# Nanobody design against a Planobispora rosea STAS domain protein

A threonine at the end of a helix, with leucines on either side, marks this site on the STAS domain-containing protein of Planobispora rosea. It offers a binder both a surface to rest against and backbone to hydrogen-bond with. Every structure and binding outcome here comes from computational prediction, with nothing measured.

Target sequence: MHRRTSPVRRFAVRSDLTAVVLDAAGVPFCDSVGLSALIGVLKQSQAAHKRLALSGVHGTLARLLALTGLAQAFEIHDDVQQAIQAIQAAGSGA

Starting nanobody (VHH), 114 residues: QVQLQESGGGLVQAGGSLRLSCAASGSSIRNKLMGWYRQAPGKQREFVAISASELTYDAGSVKGRFTISRDNAKNTVYLQMNSLEPEDTAVYYCNVLISGRLYWGQGTQVTVSA

Predicted structure:
């Protein structure tokens, strides 16, 4: 019996369902197609007025974001817990 | 070996428009990530717009005024710049990402006068 495991996951922060955390910790490789897909998600979140945060950025994804300068377009945290805390802090600081 | 040549820069009055071109040789631009960047005097080079396949994304600082496009048959990427402001004065560079490396053109000067 085989099962698939997904190394990447997202969280919806419940504070008004307007934020998503995309965890990249299990993403060992990224190319221009992967970067294009990430840009697409960013554009969709902006159009929907949703906050998008990335966590666990490493490997070729980190290198491509730095090379292209696109790191500045994304909210990036070291891990999922920090991303969630940042989102929760904004929701509670009204 | 890939080479990029920018053109179309120059002096323009505020509120005007320019179209920059970046002609590639030595490699096809089809399905490759290409971008426009700028560097103003005394500042770091900053992202302006990126084209990847059929998707484009432009920096917040130029939102709505600049449009990247490409013509694969001409192996050329463009930057349409509208409603130019003096703050847009910079050297504009194009690049292409090939096998994990960025290759840059020599740049073209854009000067926007008040």
């Amino acid at each position: 019996m085989h099962r698939r495991t997904s190394p990447v996951r997202r969280f919806a922060v419940r504070s008004d369902l307007t934020a998503v955390v995309l965890d990249a910790a299990g993403v060992p490789f990224c190319d221009s197609v992967g970067l294009s897909a990430l840009i697409g998600v960013l554009k969709q979140s902006q159009a929907a007025h949703k906050r998008l945060a990335l966590s666990g950025v490493h490997g070729t994804l980190a290198r491509l974001l730095a090379l292209t300068g696109l790191a500045q377009a994304f909210e990036i945290h070291d891990d999922v817990q920090q991303a969630i805390q940042a989102i929760q802090a904004a929701g509670s600081g009204a | 070996q890939v080479q990029l040549q920018e053109s179309g820069g120059g002096l323009v009055q505020a509120g005007g428009s320019l179209r920059l071109s970046c002609a590639a040789s030595g490699s096809s631009i089809r399905n490759k990530l290409m971008g426009w960047y700028r560097q103003a005097p005394g500042k770091q080079r900053e992202f302006v717009a990126i084209s990847a396949s059929e998707l484009t994304y432009d920096a917040g600082s130029v939102k709505g005024r600049f449009t990247i496009s490409r013509d694969n048959a001409k192996n050329t990427v463009y930057l349409q710049m509208n409603s130019l402001e003096p703050e847009d004065t910079a050297v504009y560079y194009c690049n292409v990402l090939i096998s994990g490396r960025l290759y840059w053109g020599q740049g073209t000067q854009v000067t926007v006068s008040a």

Numbering is sequential along each chain, not by an antibody scheme. The threonine is target Thr68, held initially by the binder's framework Tyr37. CDR1 and CDR2 face the target helix running through Leu35, Ile39 and Lys43, while CDR3 meets target Arg63, Leu64 and Leu67. Each round mutates the template, the best binder so far, and is compared with it.

## Round 1: p.Leu55Asn + p.Tyr57Leu

As modelled, this CDR2 pair is a gain for binding. Leu55 lies against target Ser36 and Ile39, whereas Asn55 sits over Gly40. Tyr57 spans target Ile39, Leu42, Lys43 and Leu70, and Leu57 keeps only Leu42. The shrinking contacts do not explain the gain, but both mutations enter the template.

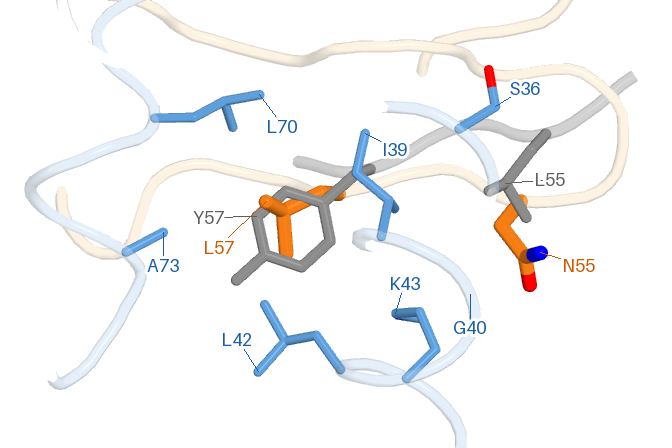
p.Tyr57Leu and p.Leu55Asn near target Ile39, Gly40 and Leu42, with old side chains gray, new ones orange and target residues blue. The close-ups each come from a single predicted structure, whose polar contacts are dashed; the text counts only contacts that most of the models share.

## Round 2: p.Lys32His + p.Asn55Leu + p.Leu97His

The predicted verdict on this variant is a badly impaired binder. CDR1 position 32 makes no stable contact either way, and Leu55 trades target Gly40 for Ile39. In CDR3, His97 retains target Leu64 but loses Ser32. A polar ring may suit this greasy spot poorly, though its effect is not isolated.

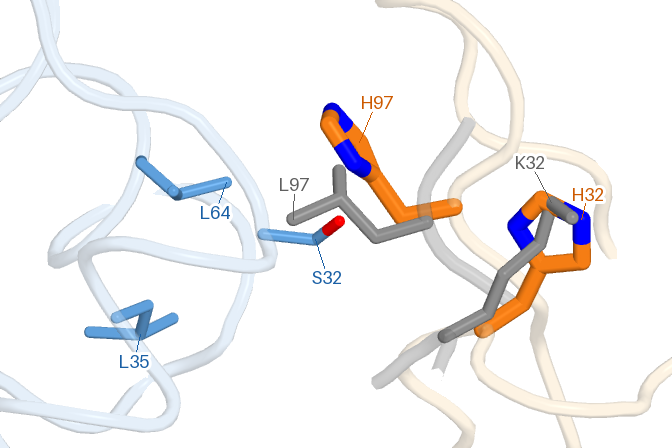
p.Leu97His and p.Lys32His with target Ser32, Leu35 and Leu64.

## Round 3: p.Lys32Asp + p.Met34Val + p.Ile50Val + p.Ser53Gly

Following these mutations, predicted binding is enhanced. In CDR1, Asp32 now grazes target Ser32, while position 34 stays off the target. In CDR2, Val50 keeps target Leu70 and Gly53 still only brushes Ser36. New hydrogen bonds appear nearby, from the Leu33 backbone to target Ser32 and from Asn55 to the side chain and backbone of target Ser36. Smaller side chains may let the loops settle closer. All four are carried forward.

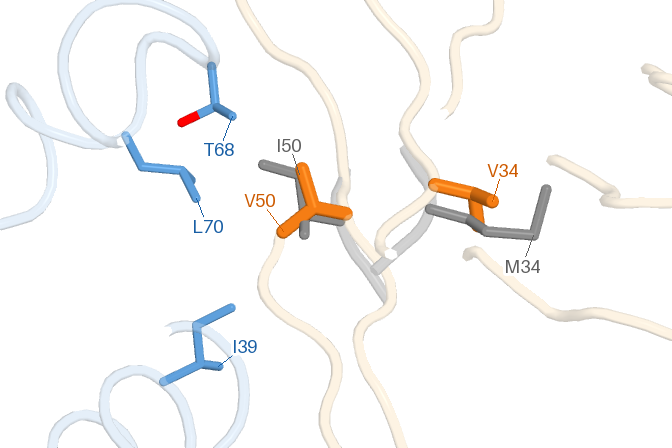
p.Ile50Val and p.Met34Val with target Ile39, Thr68 and Leu70.

## Round 4: p.Leu33Pro + p.Gly53Lys + p.Asn55Leu

Swapped into the template, this set sharply impairs predicted binding. Leu33 ordinarily meets target Ser32 and Leu35, and Gly53 and Asn55 face Ser36, where a leucine cannot supply side-chain hydrogen bonds. The variant has no reliable bound arrangement, so the contacts cannot identify a cause.

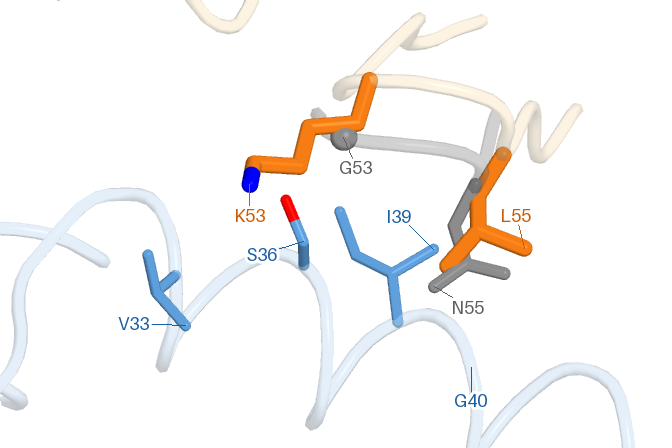
p.Asn55Leu and p.Gly53Lys with target Ser36, Ile39 and Gly40.

## Round 5: p.Leu33Phe + p.Ala52Gly + p.Glu54Tyr + p.Thr56Asn

Predicted affinity for this variant goes down. Phe33 reaches beyond target Leu35 to Ile39, Thr68 and Leu70. Gly52 keeps its backbone bond to target Ser36 but loses the methyl that rests there. Tyr54 remains marginal, and Asn56 preserves the backbone bond to target Lys43. The ring may crowd the interface, or glycine may loosen CDR2.

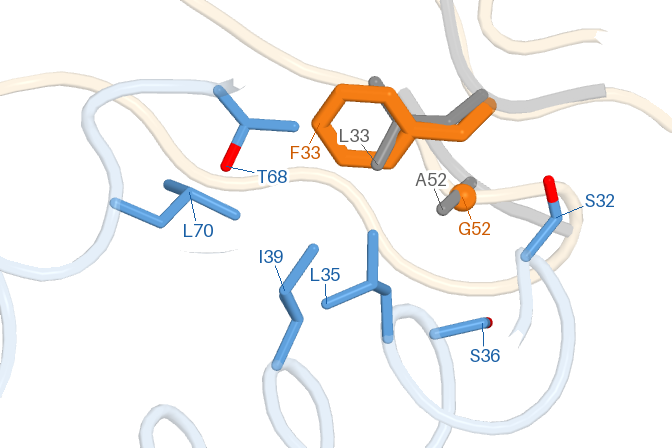
p.Leu33Phe and p.Ala52Gly with target Leu35, Ser36, Ile39 and Leu70.

## Round 6: p.Gly53Ala + p.Glu54Arg

In the prediction, this pair is a loss for binding. Both CDR2 positions only skim target Ser36, before and after. Leu102 gains target Thr68, but Leu33 loses its bond to target Ser32 and Asn55 leaves Ile39. The cost looks indirect, perhaps through altered loop shape or charge.

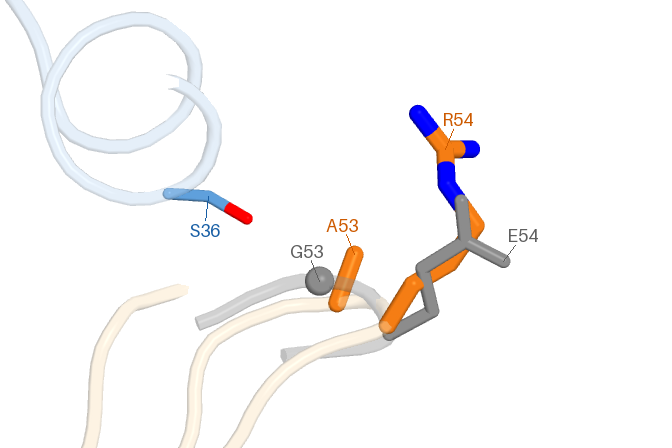
p.Gly53Ala and p.Glu54Arg beside target Ser36.

## Round 7: p.Leu33Arg + p.Asn55Gln + p.Thr56Glu + p.Leu57Trp

Here the computed verdict is a severely impaired binder. The original residues line the target helix from Ser32 to Lys43, and their replacements yield no trustworthy complex. All are larger, and Arg33 puts charge where leucine meets target Leu35, so crowding and buried charge are plausible causes.

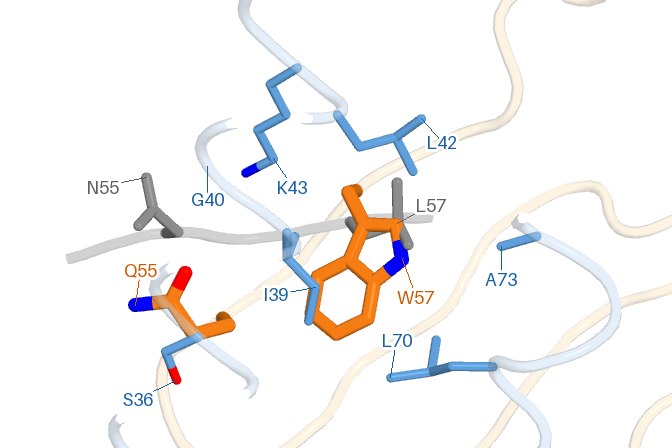
p.Leu57Trp and p.Asn55Gln with target Ser36, Leu42 and Lys43.

## Round 8: p.Leu33Pro + p.Gly100Ile + p.Leu102Val

With these mutations, modelled binding is enhanced. In CDR3, Ile100 retains the backbone bond to target Arg63 and adds a side chain against Phe29 and Asp31, plausibly covering surface that glycine leaves bare. Val102 touches target Thr68 as well as Leu67. Pro33 gives up target Leu35 and its bond to Ser32, resting instead on Ser32 and Ser36.

The binder also repositions. Ala52 and Asn55 lose their bonds to target Ser36, while framework Tyr37 gains target Gly69 and the Arg45 and Phe47 backbones bond to target Gln72. The three mutations share the credit and join the template.

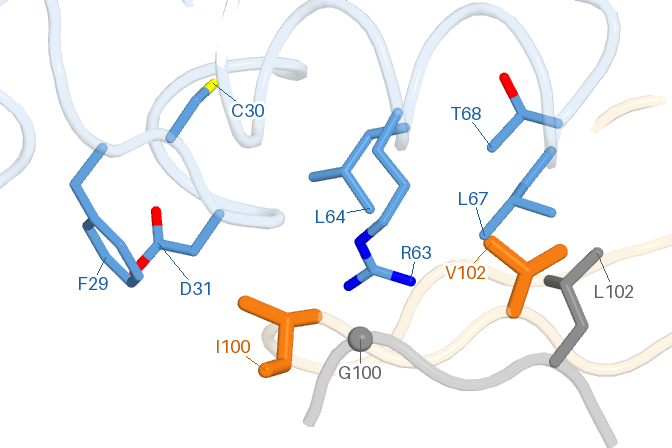
p.Gly100Ile and p.Leu102Val with target Phe29, Asp31, Leu67 and Thr68.

## Round 9: p.Asn95Ser + p.Leu97Ile

Introduced into the template, this CDR3 pair impairs predicted binding. Asn95 bonds to the backbone of target Thr68, which the shorter serine apparently cannot reach. Ile97 keeps target Ser32 and Leu64 but exchanges Leu35 for Thr68. Framework contacts with target Gly69 and Gln72 also thin out.

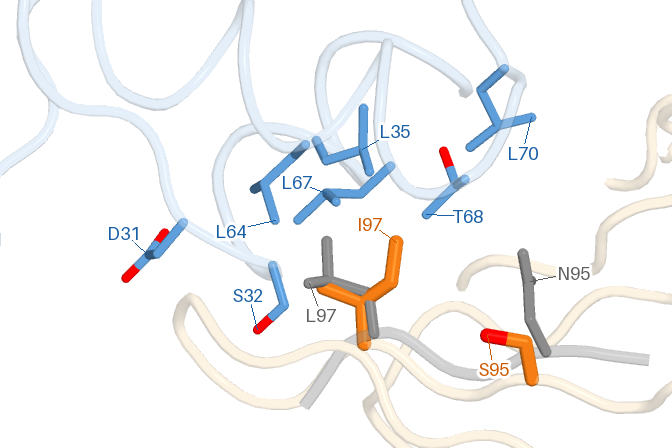
p.Leu97Ile and p.Asn95Ser with target Leu35, Leu64 and Thr68.

## Round 10: p.Leu57Phe + p.Asn95Ser + p.Ile100Leu + p.Val102Pro

Expected affinity falls. Phe57 keeps target Leu42 but swaps Ile39 and Lys43 for Leu70 and Ala73. Ser95 again misses target Thr68, and Pro102 leaves it too. Leu100 turns from target Phe29 and Asp31 toward Thr60, Arg63 and Leu64. The binder moves and sheds its backbone bonds to target Gln72, which the new hydrophobic contacts seemingly cannot offset.

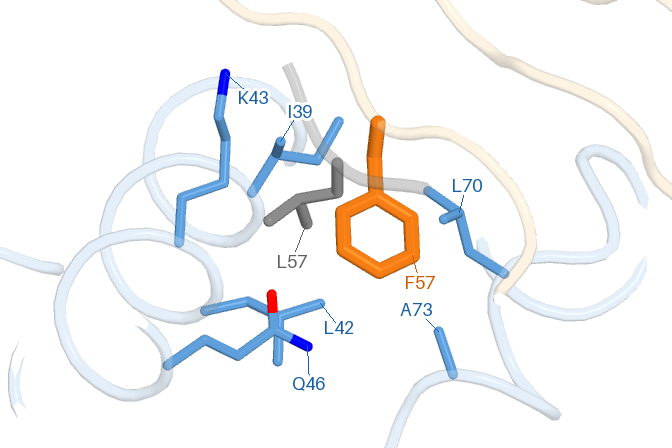
p.Leu57Phe with target Leu42, Leu70 and Ala73.

## Round 11: p.Pro33Tyr + p.Leu57Phe + p.Ile98Arg + p.Ile100Val

These mutations are a large predicted loss for binding. Tyr33 abandons target Ser32 and Ser36 for Leu35, Thr68 and Leu70, and Phe57 slides toward target Gln46 and Ala73. Position 98 remains peripheral. Val100 keeps target Phe29 and Asp31 but loses the Arg63 bond. Phe47 also loses its bond to target Gln72, suggesting that the added rings may unseat the framework.

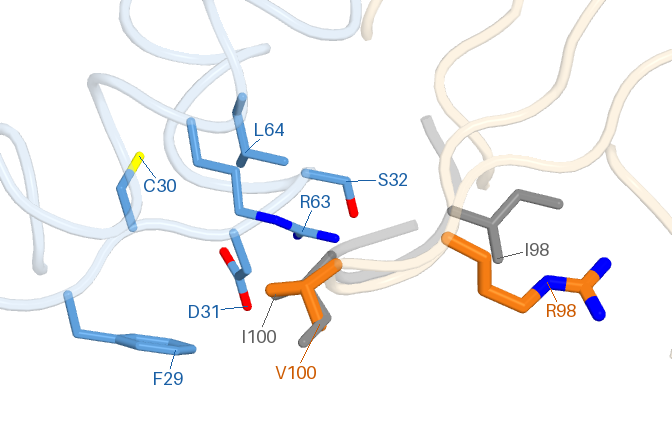
p.Ile100Val and p.Ile98Arg with target Phe29, Asp31 and Arg63.

## Round 12: p.Pro33Phe + p.Val102Pro

The modelled verdict on this pair is an impaired binder. Phe33 leaves the target serines for Leu35, Ile39, Thr68 and Leu70, while Pro102 holds only target Leu67. The framework loses its Gly69 contact and Gln72 bonds on the target. As in round 5, a ring at binder position 33 accompanies wider contact and a poorer result, perhaps by acting as a wedge.

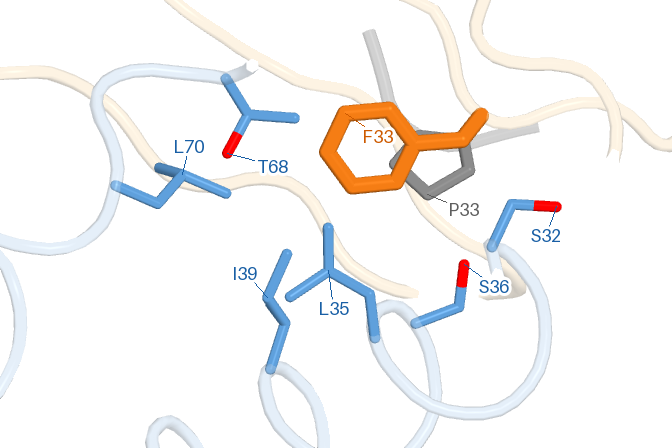
p.Pro33Phe with target Leu35, Ile39, Thr68 and Leu70.

## Round 13: p.Asn55Asp + p.Leu57Ile + p.Val102Ser

After these mutations, predicted binding is reduced. Asp55 keeps target Gly40 and Lys43, with no new bond despite the opposite charge. Ile57 loses target Ile39. Ser102 leaves target Thr68 and scarcely reaches Leu67, and Asn95 loses its Thr68 bond. Reduced hydrophobic cover is a likely contributor.

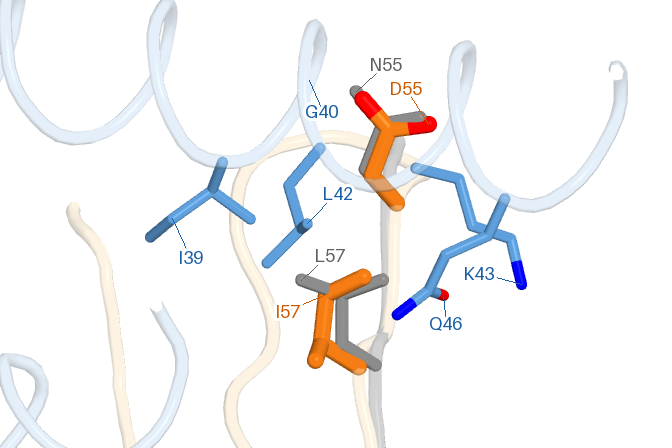
p.Leu57Ile and p.Asn55Asp with target Ile39, Gly40 and Lys43.

## Round 14: p.Leu57Asp + p.Asn95His

Placed in the template, this pair drastically impairs predicted binding. No dependable complex emerges. Aspartate brings charge to where Leu57 covers target Ile39 and Leu42, and histidine may be too bulky where Asn95 bonds to target Thr68. Either could be responsible.

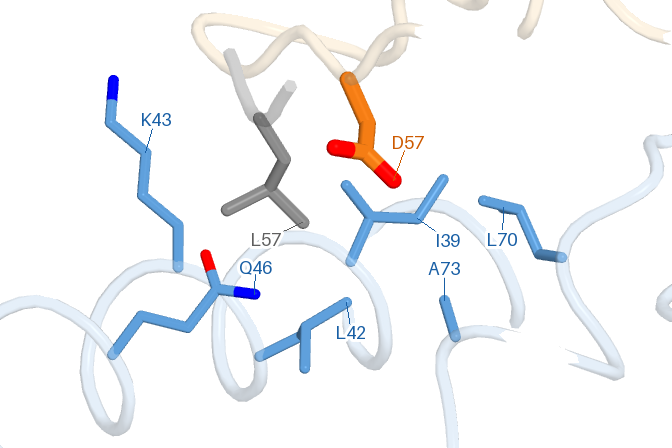
p.Leu57Asp with target Ile39, Leu42 and Lys43.

## Round 15: p.Pro33Val + p.Val50Ile + p.Ala52Pro + p.Leu97Ile

Computed affinity drops steeply. Val33, Ile50 and Pro52 keep their predecessors' partners, but Ile97 loses target Leu35 and Leu64 while gaining Thr68. Asn55 gains a bond to target Lys43, yet Tyr37 and Arg45 lose theirs to target Thr68 and Gln72. Even conservative changes can apparently add up to a poor fit.

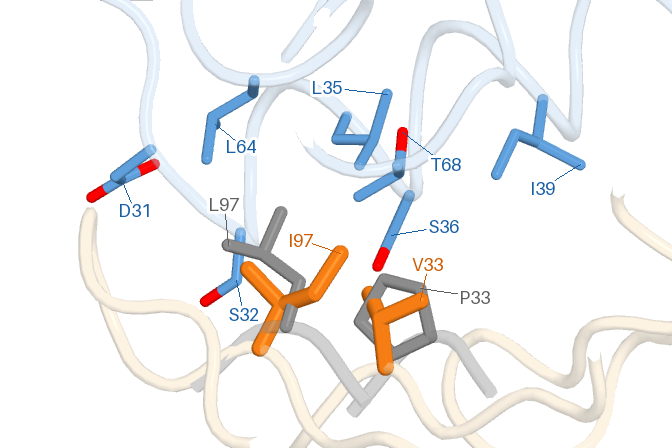
p.Leu97Ile and p.Pro33Val with target Ser32, Leu35 and Leu64.

## Round 16: p.Asp32Thr + p.Ala52Asn + p.Asn55Leu + p.Leu57Tyr

This set is essentially a non-event for predicted binding. Thr32 stays peripheral, Asn52 adds a bond to the backbone of target Ser36, and Leu55 keeps target Gly40 and Lys43. Tyr57 exchanges target Ile39 and Lys43 for Gln46 and Ala73. Pro33 gains target Leu35 and Ile39, while Thr56 loses its Lys43 bond. Gains and losses may cancel, and the template stands.

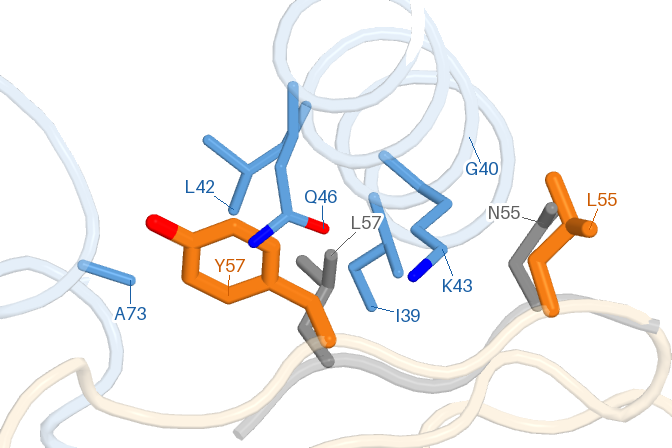
p.Leu57Tyr and p.Asn55Leu with target Gly40, Leu42 and Gln46.

## What this target wants from a binder

The best design is the round 8 template, which combines the mutations of rounds 1, 3 and 8. It is predicted to bind far better than the start, with a confidently modelled interface.

Final sequence: QVQLQESGGGLVQAGGSLRLSCAASGSSIRNDPVGWYRQAPGKQREFVAVSAGENTLDAGSVKGRFTISRDNAKNTVYLQMNSLEPEDTAVYYCNVLISIRVYWGQGTQVTVSA

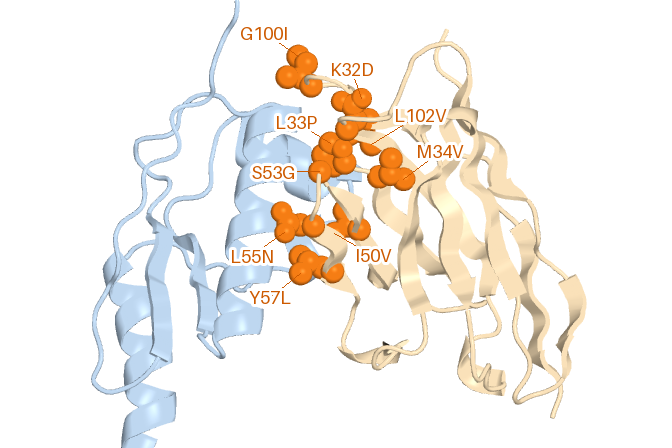
The final complex, with the target pale blue, the binder pale orange and side chains differing from the start as orange spheres.

The predictions favor a hydrogen-bonded anchor around target Thr68. Binder Tyr37 and Asn95 bond to its backbone, Trp104 bonds to the backbone of target Leu67, and the Arg45 and Phe47 backbones engage target Gln72. In CDR3 they favor aliphatic side chains: Leu97 against target Leu35 and Leu64, Ile100 over Phe29 and Asp31, and Val102 on Leu67 and Thr68. The backbones of Ser99 and Ile100 add bonds to target Ser32 and Arg63.

Along the target's Ser32 to Lys43 helix, they favor compact binder residues at Pro33, Val50, Ala52 and Gly53, with Leu57 covering target Ile39 and Leu42. Asn55 works there, though Leu55 and Tyr57 are tolerated in one combination.

The changes to avoid in the binder are aromatics at 33, charge at 33 or 57, replacements for Asn95 or Leu97, and proline or serine at 102. Every round changes several residues, so these preferences are inferred from combinations.